The target is a phosphopantetheine-binding protein from Rhodococcus.

Target sequence: MRRAEPGSASSTDIIEYMNHFTRERIDHDIAEVLFVDAEDLTPQTNLLDLGLESIRLQMLVDRWRAAGMSVDFGNLGRDLTLEHWYSVLCTEHDIAQT

Starting nanobody, numbered sequentially along the chain: QVQLQESGGGLVQAGGSLRLSCAASGNVSSIHYIGWYRQAPGKEREFVAGILLGLPFYADSVKGRFTISRDNAKNTVYLQMNSLKPEDTAVYYCAAHITGDSEEYWGQGTQVTVSS

All structures and binding effects here are computed rather than measured, and may be mistaken.

What happens when the binder takes the mutation Y33→N, replacing a CDR1 tyrosine that rests against the target's G77?

The mutation is predicted to strengthen binding, and this design becomes the incumbent, the best so far and the basis for the next round. N33 still lies against G77 and now also forms a hydrogen bond to its backbone. Glycine has no side chain to cover its main chain, so a short amide can plausibly reach a polar partner that the longer tyrosine does not engage.

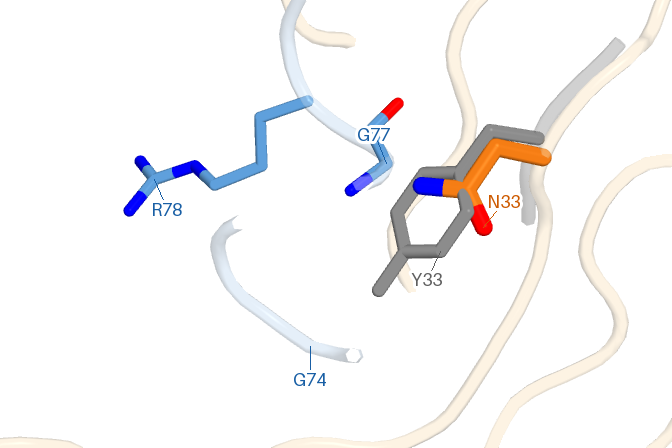
Y33→N near the target's G74, G77 and R78, with the old side chain in gray, the new one in orange and target residues in blue. Throughout, dashed lines are the polar contacts of just the one model drawn; the text follows the consensus of the predictions, so the two can differ.

In CDR2, the binder's L53 sits against the target's L48, L52, E53 and L57. How does L53→F compare with the incumbent?

Predicted binding is essentially unchanged, so the incumbent stays. F53 keeps the leucine's partners and also reaches the target's S54 and L80, while the binder's L52 picks up target L76 and its F57 picks up G74. This leucine-rich patch seems to accept a larger hydrophobic group, but the extra contacts bring no evident advantage.

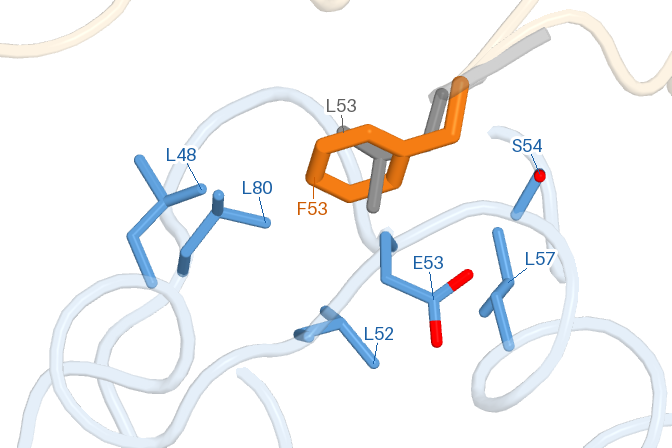
L53→F among the target's L48, L52, E53, S54, L57 and L80.

What about L53→N, which puts an amide in place of the same binder leucine beside the target's L48, L52, E53 and L57?

This variant scores far below the incumbent, and no reliable bound arrangement emerges, so there are no new contacts to inspect. Asparagine is close to leucine in size, which points to polarity as the likely problem. An amide among leucines would give up its bonds to water and get little in return.

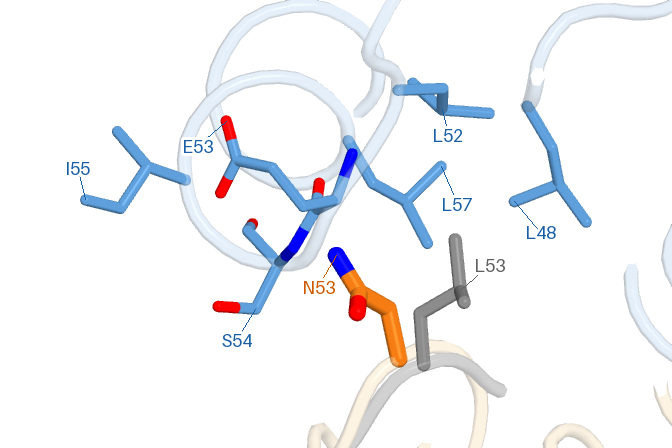
L53→N overlaid on the incumbent's pose, near the target's L48, L52, E53 and L57.

The binder's E104, in CDR3, forms a salt bridge with the target's R78. What is the effect of E104→N?

It is predicted to diminish binding. N104 makes no consistent contact with the target, and a new hydrogen bond from the binder's H32 to the backbone of target G77 does not make up the difference. Asparagine is shorter than glutamate and uncharged, so the loss probably reflects the missing attraction to the arginine.

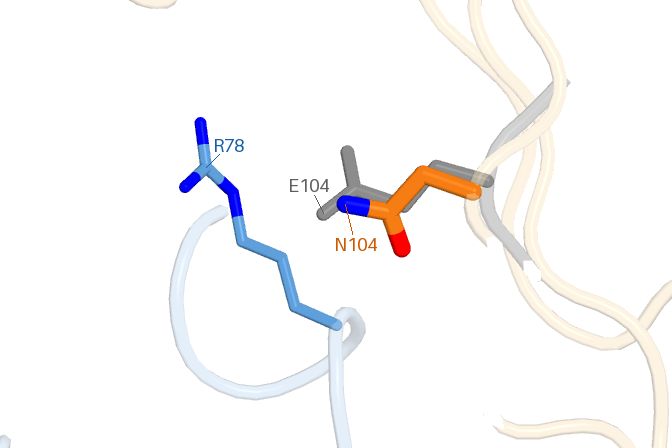
E104→N beside the target's R78.

How does the binder fare with L53→N + F57→V? Both sit in CDR2, where L53 meets the target's L48, L52, E53 and L57, and F57 lies on the target's L57, V61 and F73.

The pair is predicted to weaken binding sharply, and the complex cannot be modelled with confidence. Valine would be expected to cover less hydrophobic surface than phenylalanine. However, L53→N has a similarly severe effect alone, so this round cannot tell us what F57→V costs.

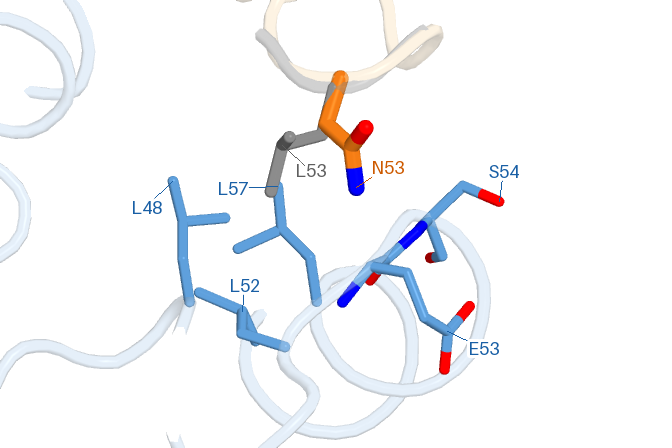
L53→N from the double mutant, overlaid on the incumbent's pose near the target's L48, L52, E53 and L57.

Histidine offers a ring that contains polar nitrogens. What does L53→H do where the binder's leucine touches the target's L48, L52, E53 and L57?

The design scores far below the incumbent and has no dependable docking position. Since phenylalanine is tolerated here, a ring as such is unlikely to be the obstacle. Taken together, the leucine, phenylalanine, asparagine and histidine results suggest that position 53 needs a nonpolar side chain.

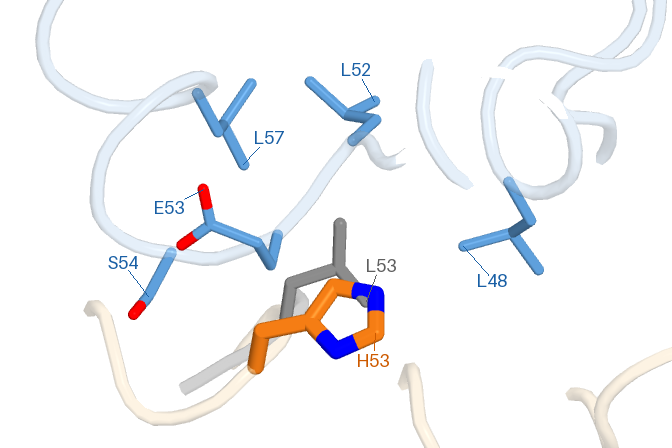
L53→H overlaid on the incumbent's pose, with the target's L48, L52, E53 and L57.

The binder's H97, in CDR3, leans on the target's R78. What follows from H97→W?

The variant scores about level with the incumbent and is not carried forward. W97 stays against R78 and adds a hydrogen bond to its backbone. Elsewhere, the binder's framework K63 is no longer close to the similarly charged target R65. Both changes look helpful, so the contacts do not explain the flat result, although they do suggest there is room for a large ring.

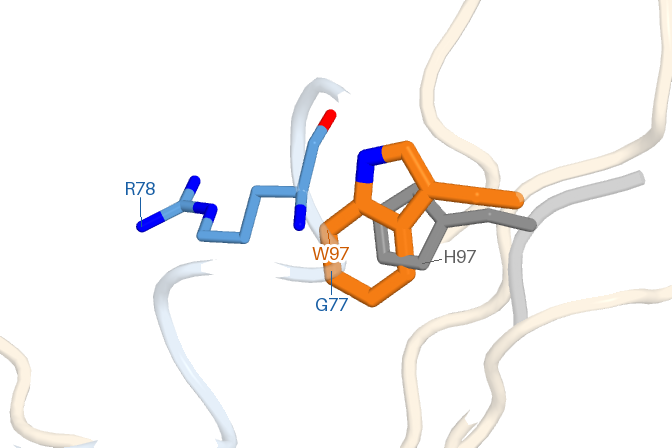
H97→W next to the target's G77 and R78.

What is the result of L53→S + T99→V, given that the binder's L53 lies against the target's L48, L52, E53 and L57, while T99 in CDR3 only grazes target L48?

The combination is predicted to diminish binding greatly, with no trustworthy model of the complex. Serine is small and polar, making position 53 the likelier culprit in view of the earlier rounds. T99→V is not tested alone, so its effect remains unknown.

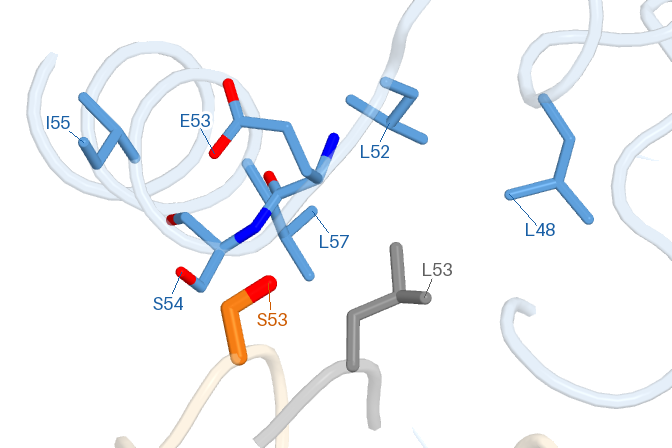
L53→S from the double mutant, overlaid on the incumbent's pose near the target's L48, L52, E53 and L57.

Further along CDR2, the binder's L55 covers the target's S54, L57 and Q58, all in a helix. How does L55→T fare?

It is predicted to weaken binding. T55 faces the same residues but only brushes them. Threonine is shorter and more polar than leucine, and it probably lacks the reach to fit snugly against this face of the helix.

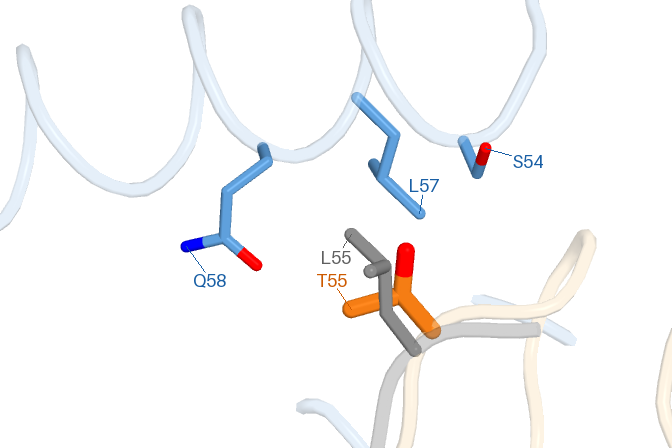
L55→T facing the target's S54, L57 and Q58.

The binder's H32, in CDR1, contacts the target's L80, and its F57 contacts the target's L57, V61 and F73. What comes of H32→Q + F57→W?

This design scores far below the incumbent, and its placement on the target is uncertain. Glutamine removes a ring from beside L80, while tryptophan may be too bulky for the space that phenylalanine occupies. Either mutation, or both, could be responsible.

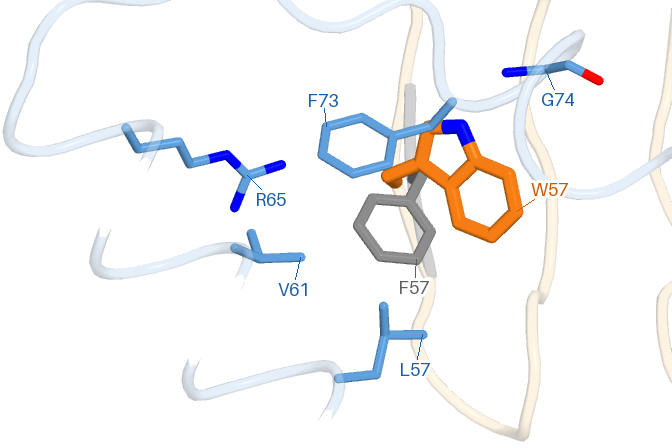
F57→W from the double mutant, overlaid on the incumbent's pose near the target's L57, V61, F73 and G74.

What does L52→Y do to the binder, whose CDR2 leucine at this position nestles against the target's L57 and G77?

The mutation is predicted to weaken binding severely, leaving no convincing bound structure. A plausible reading is that the space between these target residues suits a compact hydrophobic group and cannot take a long ring tipped with a hydroxyl. With only tyrosine tried, size and polarity cannot be separated.

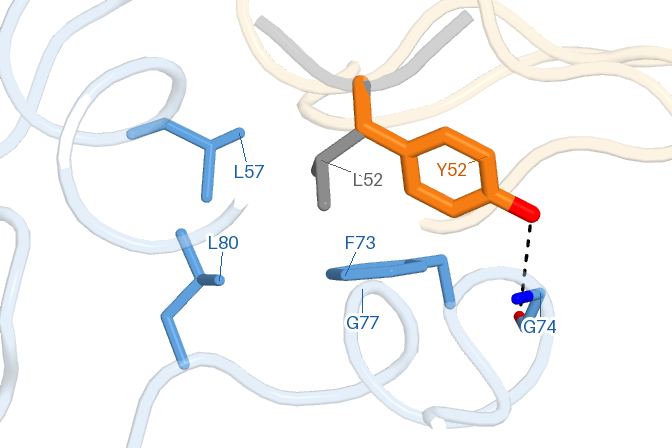
L52→Y with the target's L57, F73, G74, G77 and L80.

The binder's H32 touches the target's L80, and its H97 touches the target's R78. How does replacing both, as H32→Y + H97→N, turn out?

The pair is predicted to boost binding and becomes the new incumbent, retaining N33. Y32 lies against the target's L48 as well as L80 and forms a hydrogen bond to the G77 backbone. N97 stays against R78 and bonds to its backbone. The binder's L52 also gains contact with target L76, and its F57 with G74.

Tyrosine seems well suited to a spot where leucines adjoin accessible backbone, since it offers both a ring and a hydroxyl. Still, the gain belongs to the pair, because neither mutation is tested alone.

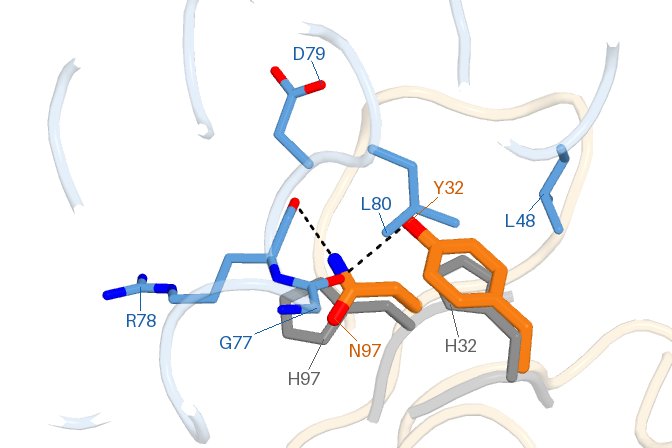
H32→Y + H97→N among the target's L48, G77, R78, D79 and L80.

In this incumbent, the binder's N33 and N97 rest against the target's G77 and R78 respectively, each with a hydrogen bond to the backbone. What happens with N33→K + N97→S?

The variant scores far below the incumbent. K33 bonds to the backbones of G77 and R78 and lies against R78, while S97 has no lasting contact with the target. The binder also loses the bond from Y32 to G77, the contact of framework F47 with D72, and that of its L52 with L76.

Lysine brings a positive charge near an arginine and may displace its neighbors, while serine may be too short to reach. The blame cannot be divided, but new hydrogen bonds at one position evidently do not guarantee a better interface.

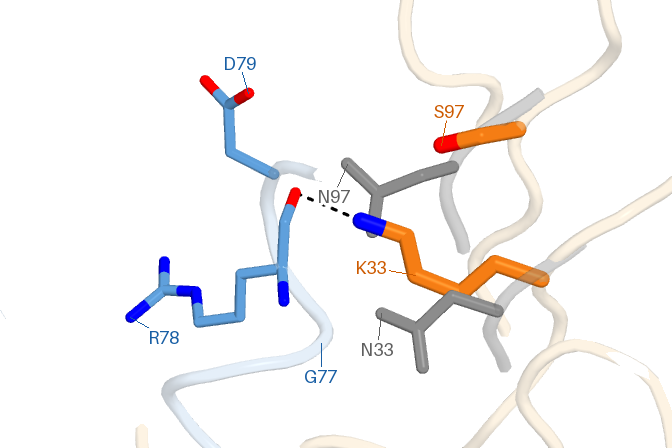
N33→K + N97→S beside the target's G77, R78 and D79.

What if the binder's N33, which touches the target's G77 and bonds to its backbone, undergoes the shape-preserving mutation N33→D?

It is predicted to diminish binding drastically, and no well-defined complex is obtained. Asparagine's amide can donate a hydrogen bond to a backbone carbonyl, whereas aspartate's carboxylate cannot and would probably be repelled by it. The nearby positive charge of target R78 is apparently no compensation.

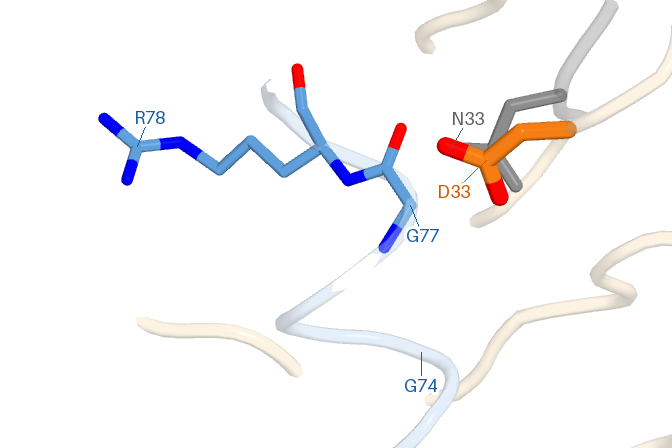
N33→D near the target's G74, G77 and R78.

The binder's L53 now contacts the target's L52, E53 and L57, and its L55 contacts the target's S54, L57 and Q58. How does L53→S + L55→F compare?

It scores far below the incumbent, with no credible binding geometry. The result matches every other design with a polar residue at position 53. Phenylalanine at 55 does not rescue it, but whether that ring would be acceptable by itself is an open question.

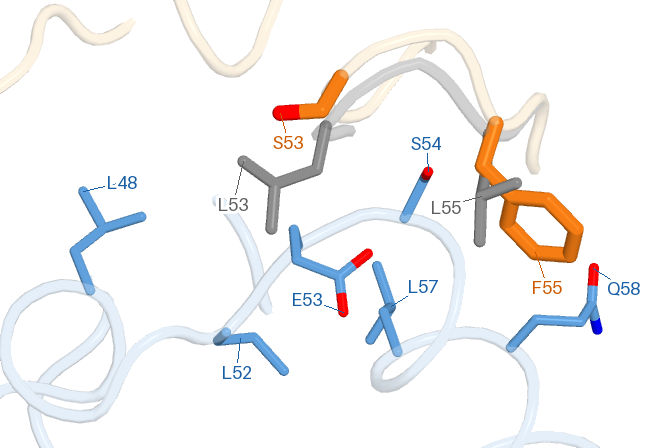
L53→S + L55→F overlaid on the incumbent's pose, near the target's L52, E53, S54, L57 and Q58.

What is the effect of Y32→T, where the binder's tyrosine spans the target's L48 and L80 and bonds to the backbone of G77?

The mutation is predicted to weaken binding markedly. T32 keeps only the contact with L80, losing both L48 and the hydrogen bond. Threonine also has a hydroxyl, but it probably cannot carry that group far enough or cover as much leucine surface. This shows that position 32 matters in the incumbent, though it does not measure tyrosine's advantage over the original histidine.

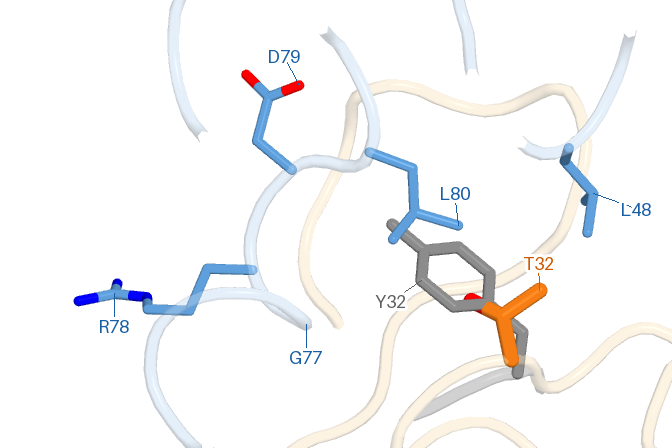
Y32→T with the target's L48, G77, R78 and L80.

How does N33→Y + E104→L fare, restoring the starting tyrosine where the binder's N33 bonds to the target's G77 backbone and placing leucine where E104 forms its salt bridge with R78?

The pair scores below the incumbent. Y33 rests on G77 but bonds to the backbone of G74 instead, and L104 lies against R78 with no charge to pair with it. The binder's Y32 loses its bond to G77, while N97 gains one there and no longer packs against R78. Both mutations probably contribute, since earlier single changes favor asparagine over tyrosine at 33 and glutamate over a neutral residue at 104.

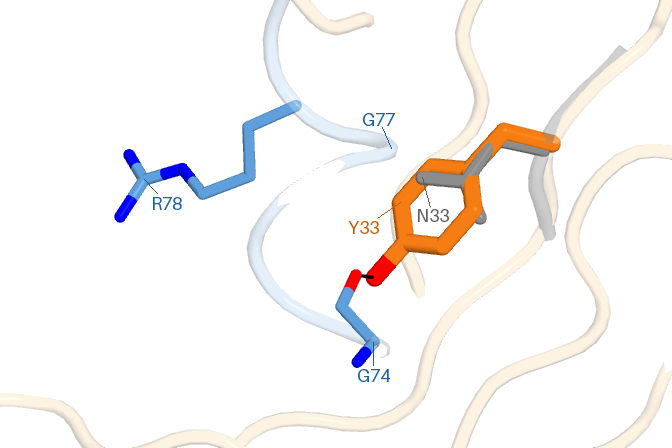
N33→Y from the double mutant, near the target's G74, G77 and R78.

The best design overall is therefore the incumbent carrying H32→Y + Y33→N + H97→N. It scores above the starting nanobody, and its interface is modelled with confidence.

Final sequence: QVQLQESGGGLVQAGGSLRLSCAASGNVSSIYNIGWYRQAPGKEREFVAGILLGLPFYADSVKGRFTISRDNAKNTVYLQMNSLKPEDTAVYYCAANITGDSEEYWGQGTQVTVSS

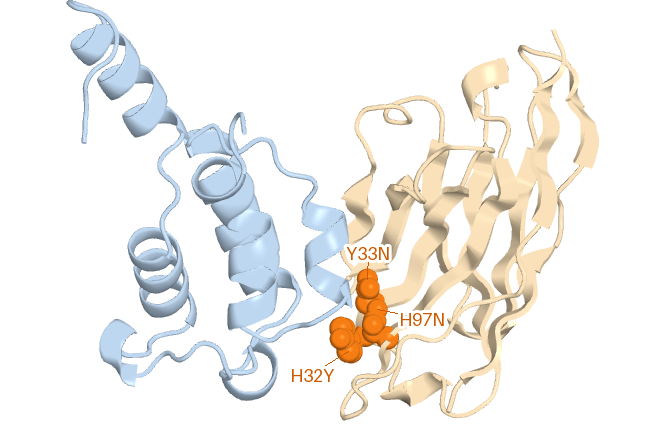
The whole final complex, with the target in pale blue, the binder in pale orange and the side chains that differ from the start as orange spheres.

For this target, the predictions favor a hydrophobic CDR2 spread around the target's L57: leucine at binder position 52, leucine or phenylalanine at 53, and leucine at 55. F57 extends that surface to the target's V61 and F73 and is sensible to keep, although it is never changed alone. The binder's framework Y37 and F47 also touch the target, but are untested.

Around the target's G77 and R78, the predictions favor neutral groups that can reach the backbone: tyrosine at binder position 32, which also covers target L48 and L80, asparagine at 33, and asparagine at 97, the last supported only in combination. Glutamate at 104 supplies the preferred charge partner for R78. They argue against polar residues at 53, tyrosine at 52, threonine at 32 or 55, aspartate and possibly lysine at 33, and removal of the negative charge at 104.